Client: The target is ribosomal silencing factor RsfS from Candidatus Kinetoplastibacterium: MNDEITKLENCVISLLNDFKAKDIKIINTSKSTALFDKIIIATATSNTHARAIALNTSKLQKTFKYKKIKGHIEGIDNGEWIVIDLNYIIVHIMQTSIRNFYNLEDYWNNITL

The starting binder is a nanobody, numbered sequentially: QVQLVESGGGLVQAGGSLRLSCTASGYAVSELVMAWYRQAPGKERELVAAIRSDGKLLYADSVKGRFTISRDNTKNTVSLQMDSLKPEDTAVYYCNAELLILGGAFRERFWGQGTQVTVSS

Structure prediction before any mutation:
Amino acid sequence: MNDEITKLENCVISLLNDFKAKDIKIINTSKSTALFDKIIIATATSNTHARAIALNTSKLQKTFKYKKIKGHIEGIDNGEWIVIDLNYIIVHIMQTSIRNFYNLEDYWNNITL
Amino acid sequence: QVQLVESGGGLVQAGGSLRLSCTASGYAVSELVMAWYRQAPGKERELVAAIRSDGKLLYADSVKGRFTISRDNTKNTVSLQMDSLKPEDTAVYYCNAELLILGGAFRERFWGQGTQVTVSS
């Protein structure tokens, strides 16, 4: 199971880099919750850029078919903050002002040690 | 469940002012991220202004200096004061509330039905 989650993580990171997402942050959450193992946060420069990343990230479910990964996308209509649920990994694509406003990293930094 | 009811929309001449109000029930606005969005015909819905539970503010560049978001915890309301209105501000304005779950790993979003703002030249 850890090898498969690592493979999924590597695929997400590779995709984010290929689509020129910025400021990629990976948060290990496995010690803090049983609901997922990782959060990945990355910055997009526009609604169109965020949607392109999110739609392609959601397609990773096809690569991992036997795990029944949902690839569920939330927030694609707005494009300012899109959440992709890959079961073990929750991917957040945010534009800069939204990412700074919500500052999700502070919550997880305070509890991860 | 959170329910949101907007009021205060209408027709106003350019340069004028309107104040939108949003009353929440089911949750305290102090525990939510409250926001105003707008959608003009043929355009995508866009964020106008937001206020975090701790009072941090965000404004769209197009409204900075003209619009002010505020929160009244006693009345459980969020307001948008809109000054120096332009025809480009014409849109349906929606109240939005977000409950952040597990530090924002997930979120639950709630929307009002919207209120029309029309700015005539």
């Amino acid at each position: 199971m850890n090898d498969e989650i690592t493979k999924l993580e590597n695929c997400v990171i590779s995709l984010l880099n290929d689509f020129k997402a910025k400021d990629i942050k990976i948060i290990n959450t496995s010690k803090s919750t049983a609901l997922f193992d990782k959060i990945i946060i990355a910055t997009a420069t526009s609604n169109t850029h965020a949607r392109a990343i999110a739609l392609n990230t959601s397609k990773l479910q096809k690569t991992f078919k036997y795990k029944k990964i949902k690839g569920h996308i939330e927030g694609i209509d707005n494009g300012e903050w899109i959440v992709i649920d890959l079961n073990y990994i929750i991917v957040h694509i945010m534009q800069t002002s939204i990412r700074n406003f919500y500052n999700l990293e502070d919550y997880w930094n305070n509890i991860t040690l | 469940q959170v329910q949101l009811v907007e009021s205060g929309g209408g027709l106003v001449q350019a340069g004028g002012s309107l104040r939108l109000s949003c009353t929440a029930s089911g949750y305290a606005v102090s525990e939510l991220v409250m926001a105003w969005y707008r959608q003009a015909p043929g355009k995508e819905r866009e964020l106008v202004a937001a206020i975090r539970s701790d009072g941090k503010l965000l404004y769209a560049d197009s409204v900075k200096g003209r619009f002010t978001i505020s929160r009244d915890n006693t009345k459980n309301t969020v307001s948008l004061q809109m000054d120096s209105l332009k025809p480009e501000d014409t849109a349906v304005y929606y109240c939005n509330a977000e409950l952040l779950i597990l530090g924002g790993a997930f979120r639950e979003r709630f929307w009002g039905q919207g209120t029309q703002v029309t700015v005539s030249s």

Consultant: Every structure and outcome here is computed, with no experimental confirmation.

Client: Binder Leu58 rests on target Phe101, while Gly103 skims target Leu104, Tyr107 and Trp108. Do phenylalanine in place of Leu58 and methionine in place of Gly103 make it stickier?

Consultant: No, it is predicted to be less sticky, and no reliable pose emerges. Either larger side chain might crowd the interface.

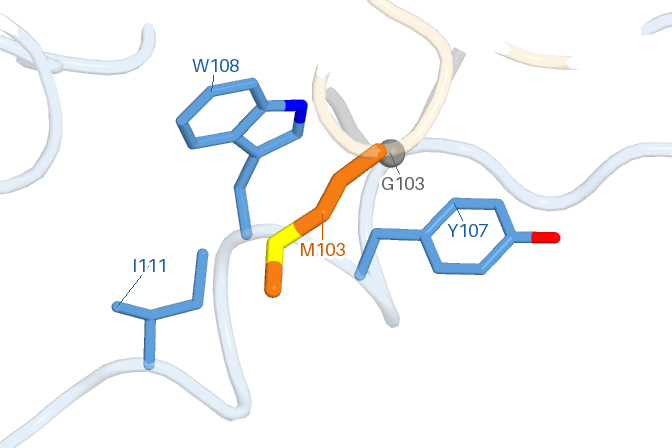
Methionine replacing Gly103 near target Tyr107 and Trp108, with old side chains gray, new ones orange and target residues blue. Each close-up shows one of several predicted models, with close polar atoms joined by dashes; the text goes by what most predictions agree on, which may be fewer bonds.

Client: Binder Arg52 hydrogen-bonds to target Phe101's backbone; Arg107 bonds to target Trp81's backbone and salt-bridges Glu74. Do leucine in place of Arg52 and tyrosine in place of Arg107 favour binding?

Consultant: They strongly disfavour predicted binding, leaving the pose uncertain. Losing both arginines' charge and polar contacts probably hurts.

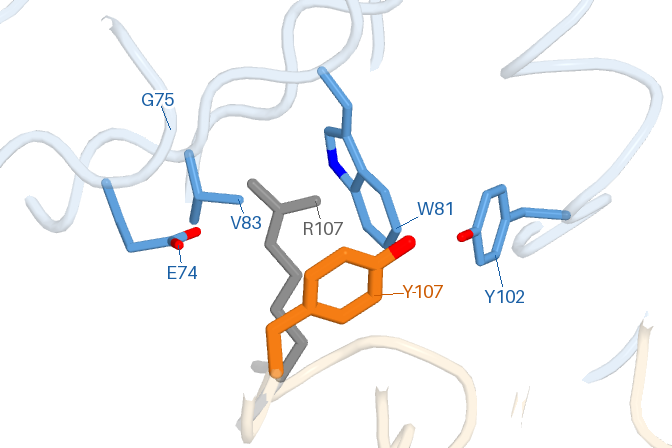
Tyrosine replacing Arg107, overlaid on the parent's pose near target Glu74 and Trp81.

Client: Binder Leu102 sits against target Phe36. What would you anticipate from tryptophan in place of Leu102, with methionine in place of Gly103?

Consultant: A steep predicted decline, without a dependable pose. This stretch of CDR3 may lack room for the added bulk.

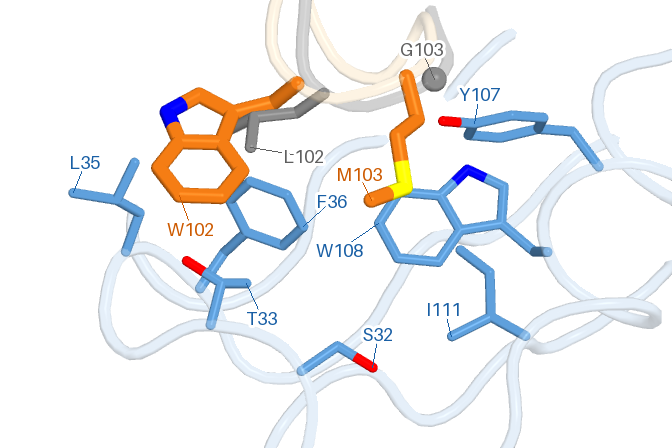
Tryptophan 102 and methionine 103 near target Phe36 and Trp108.

Client: Does tryptophan in place of Leu102 make it stickier alongside leucine in place of Arg109, which grazes target Glu74, Gly75 and Asn78?

Consultant: No, far less sticky in the model, with no settled pose. Tryptophan is a recurring suspect, though removing a positive charge near Glu74 could also matter.

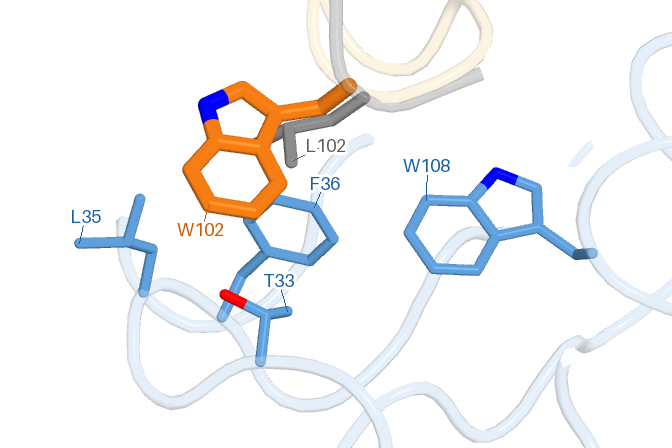
Tryptophan replacing Leu102 near target Leu35 and Phe36.

Client: Consider serine in place of Ala28, arginine in place of Lys56 and alanine in place of Leu57. Do they favour binding?

Consultant: Ala28 has no steady contact, Lys56 bonds to target Asn100's backbone and leans on Phe101, and Leu57 brushes Phe101. The variant disfavours predicted binding. Ser28 stays clear, while Arg56 and Ala57 only graze Phe101. The lost lysine contacts might contribute, but no mutation is isolated.

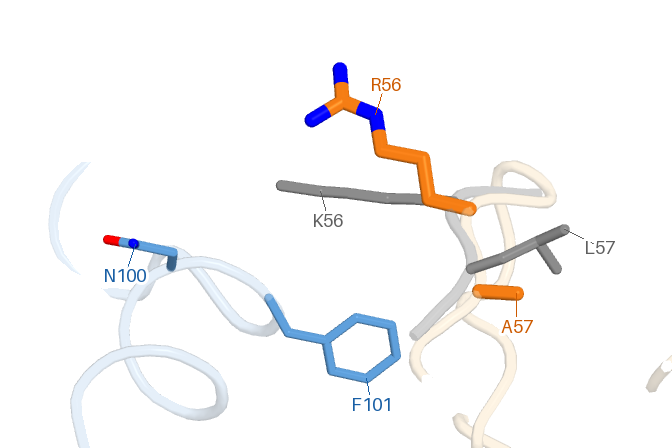
Arginine 56 and alanine 57 near target Asn100 and Phe101.

Client: Binder Gly104 skims target Trp81, His92 and Leu104; Phe106 nestles against target Phe36 and Ile90. What about leucine in place of Gly103, aspartate in place of Gly104 and tyrosine in place of Phe106?

Consultant: I expect a large decline, and the pose is unresolved. The loop may need its glycines to bend, or the added polar groups may suit this greasy surface poorly.

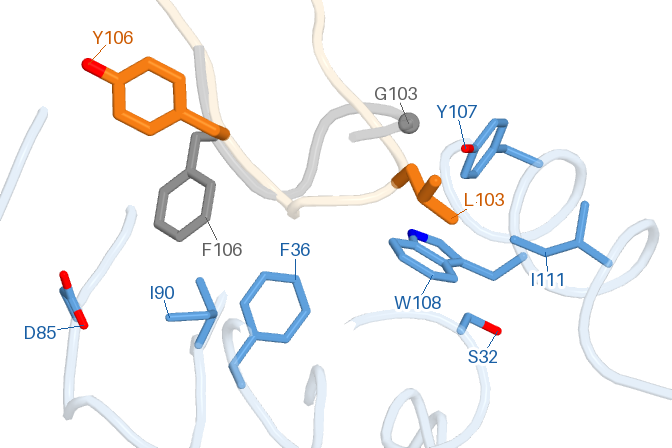
Leucine 103 and tyrosine 106, overlaid on the parent's pose near target Phe36, Ile90 and Trp108.

Client: Binder Ala105 touches target Phe36, and its backbone bonds to target His92. Do methionine in place of Ala105 and leucine in place of Lys56 make it stickier?

Consultant: No, predicted stickiness drops sharply, with no trustworthy pose. Methionine may overfill a small space, and leucine cannot supply lysine's hydrogen bond.

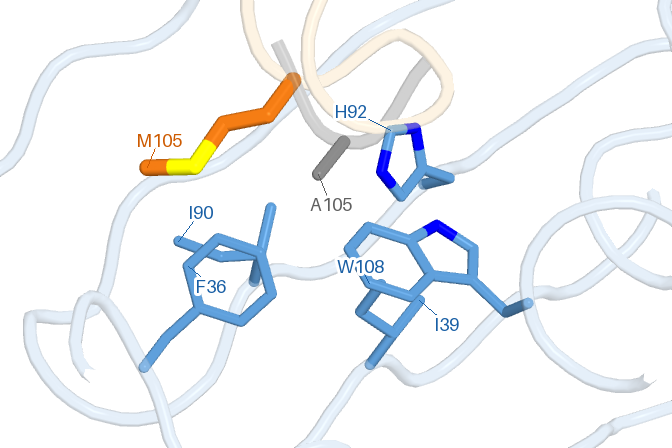
Methionine replacing Ala105 near target Phe36 and His92.

Client: Binder Leu100 lies against target Trp81 and Tyr102. Do valine in place of Leu100 and leucine in place of Gly103 favour binding?

Consultant: They heavily disfavour it in the prediction, and placement is uncertain. Valine may fall short of those rings, or losing glycine may strain the loop.

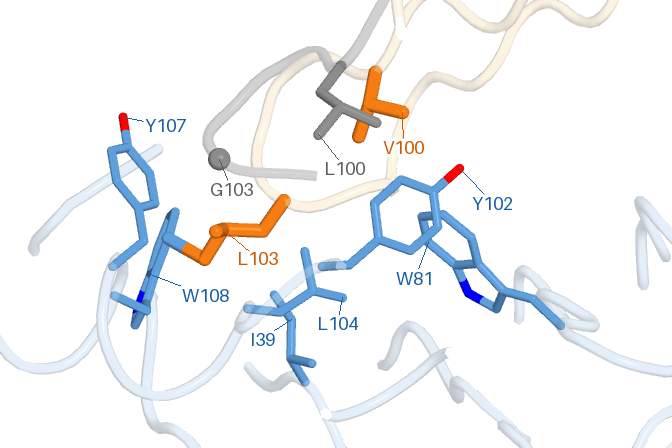
Valine 100 and leucine 103 near target Trp81, Tyr102 and Trp108.

Client: Binder Glu98 hydrogen-bonds to target Tyr102. What would you anticipate from aspartate in place of Glu98, with arginine in place of Lys56?

Consultant: A predicted improvement, so this becomes the parent. Asp98 keeps the bond, Arg56 lightly touches target Asn100, Phe101 and Asn103, and binder Arg52 gains a bond to Tyr102's backbone. The shorter acid may let the binder settle better. Arg56 also appeared in a weaker variant, so its contribution is unclear.

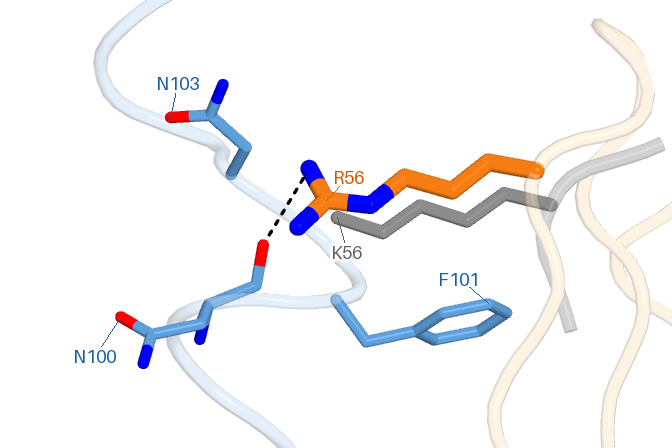
Arginine replacing Lys56 near target Asn100, Phe101 and Asn103.

Client: Binder Ala50 contacts target Phe101. Do phenylalanine in place of Ala50, isoleucine in place of Leu100 and arginine in place of Phe106 make it stickier?

Consultant: No, much less sticky by prediction, with no credible pose. Charge against target Phe36 and Ile90 could be costly, as could crowding Phe101.

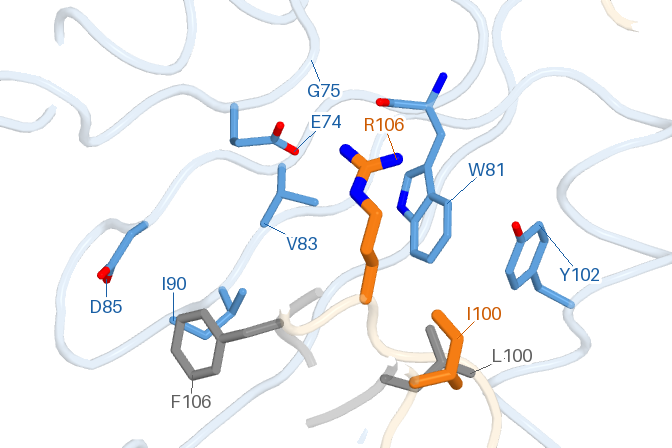
Arginine 106 and isoleucine 100, overlaid on the parent's pose near target Trp81, Ile90 and Tyr102.

Client: Binder Leu58 now meets target Ser97 and Phe101. Do valine in place of Leu58 and aspartate in place of Gly104 favour binding?

Consultant: They markedly disfavour modelled binding, and the pose is doubtful. Valine shortens a hydrophobic contact, while aspartate may bury an unpaired charge.

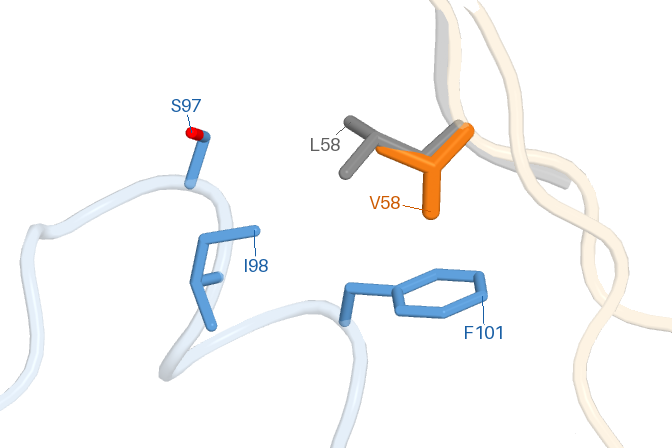
Valine replacing Leu58, overlaid on the parent's pose near target Ser97 and Phe101.

Client: Binder Arg52 now bonds to the backbone of target Phe101 and Tyr102. What follows from tyrosine in place of Arg52 and arginine in place of Gly103?

Consultant: A large computed decline, lacking a firm pose. Tyrosine probably cannot reproduce those bonds, and arginine may crowd the loop.

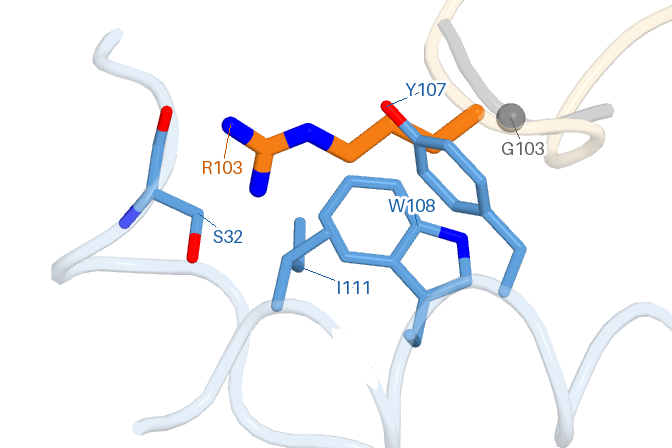
Arginine replacing Gly103, overlaid on the parent's pose near target Tyr107 and Trp108.

Client: Do isoleucine in place of Asp98, the partner of target Tyr102, and tryptophan in place of Gly104 make it stickier?

Consultant: No, far less sticky in the model. Ile98 loses the hydrogen bond. Trp104 presses on target Leu104 and Tyr107, binder Leu102 reaches target Leu35, and Gly103's backbone bonds to target Trp108. These gains apparently cannot offset the lost bond or possible loop strain.

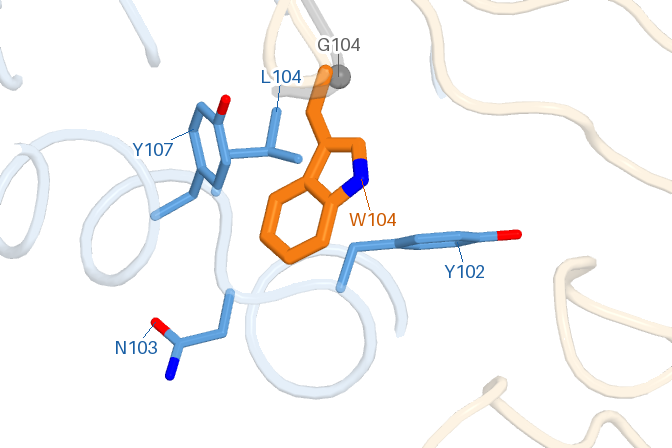
Tryptophan replacing Gly104 near target Leu104 and Tyr107.

Client: Binder Ala105 now also touches target Ile39, and Arg107 target Val83. Do phenylalanine in place of Ala105 and tryptophan in place of Arg107 favour binding?

Consultant: They strongly disfavour predicted binding, and no convincing pose remains. Phenylalanine may be too large, and tryptophan cannot salt-bridge target Glu74.

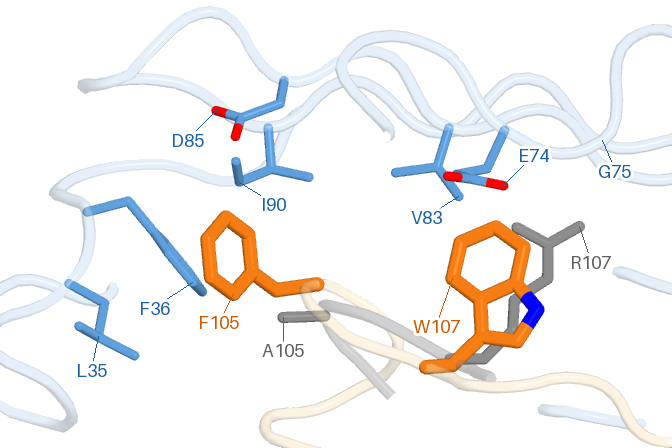
Phenylalanine 105 and tryptophan 107 near target Phe36, Glu74 and Val83.

Client: Binder Val33 contacts target Phe101 and Tyr102. What would you anticipate from aspartate in place of Val33, proline in place of Ala50 and alanine in place of Leu57, the latter two also beside Phe101?

Consultant: A predicted improvement, giving a new parent. Asp33 retains Tyr102, Pro50 rests on Phe101, and Ala57 still grazes it. Binder Arg52 now leans on Tyr102, Arg56 bonds to Phe101's backbone, and Arg109 meets target Glu74. Asp98's bond and Leu100's packing with Tyr102 disappear. Better seating of the arginines may explain the gain, though no single mutation can be credited.

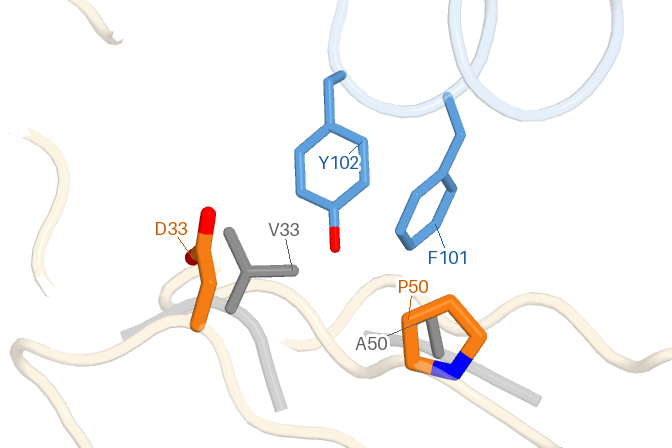
Aspartate 33 and proline 50 near target Phe101 and Tyr102.

Client: With binder Arg107 still holding target Glu74 and Trp81, do proline in place of Gly103 and proline in place of Arg107 make it stickier?

Consultant: No, far less sticky by prediction. The pose changes: Pro103 brushes target Glu74, and Pro107 lies against target Leu35, Tyr107 and Trp108. Losing the salt bridge and stiffening the loop are plausible causes.

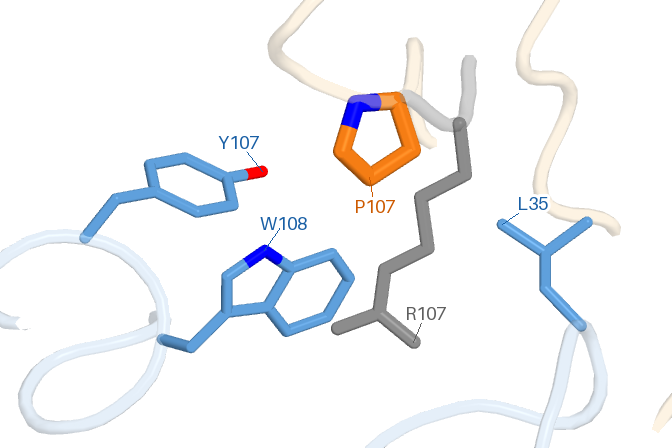
Proline replacing Arg107 near target Leu35, Tyr107 and Trp108, with the parent overlaid on the new pose.

Client: Neither binder Glu31 nor Ser53 steadily touches the target. Do lysine in place of Glu31 and threonine in place of Ser53 favour binding?

Consultant: They favour predicted binding and are kept. Neither new residue makes steady contact, so the contacts do not explain the gain.

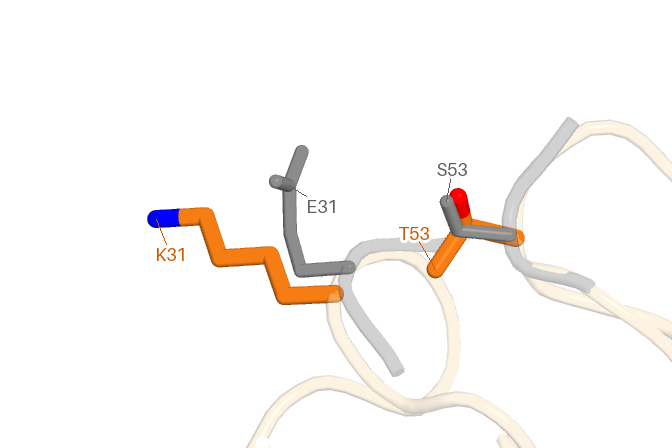
Lysine 31 and threonine 53, with no target residue close enough to draw.

Client: Which design is best overall?

Consultant: That last variant, with a confidently modelled interface and far better predicted binding than the start. It carries Lys31, Asp33, Pro50, Thr53, Arg56, Ala57 and Asp98: QVQLVESGGGLVQAGGSLRLSCTASGYAVSKLDMAWYRQAPGKERELVAPIRTDGRALYADSVKGRFTISRDNTKNTVSLQMDSLKPEDTAVYYCNADLLILGGAFRERFWGQGTQVTVSS

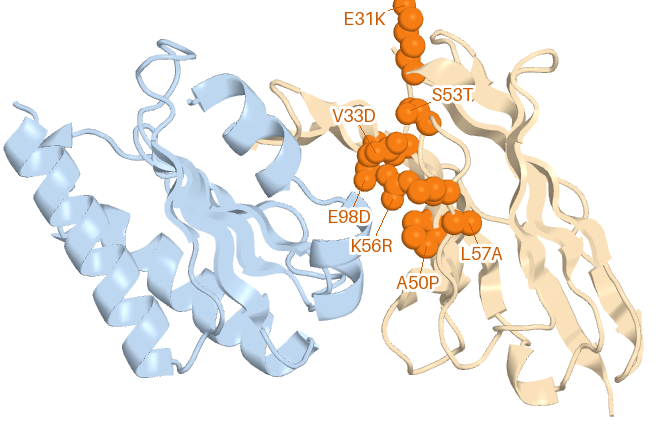
The final complex, target pale blue and binder pale orange, with changed side chains as orange spheres.

Client: What does this target want from a binder?

Consultant: The predictions favour two main grips. Around target Phe101 and Tyr102, binder Asp33, Pro50 and Leu58 supply packing, while Arg52 and Arg56 donate hydrogen bonds to the backbone. In CDR3, hydrophobic Leu102, small Ala105 and aromatic Phe106 cover target Phe36, with Ala105's backbone bonding to His92. Positive Arg107 and Arg109 pair with target Glu74, also bonding to Trp81's backbone and Asn78 respectively. The framework helps too: Glu44 pairs with target Arg51, and Tyr37 and Leu47 meet target Glu80.

The predictions also favour keeping binder Gly103 and Gly104, and avoiding extra bulk at 102 and 105, charge at 106, or loss of Arg52 and Arg107. Since mutations always came in groups, these preferences remain inferences.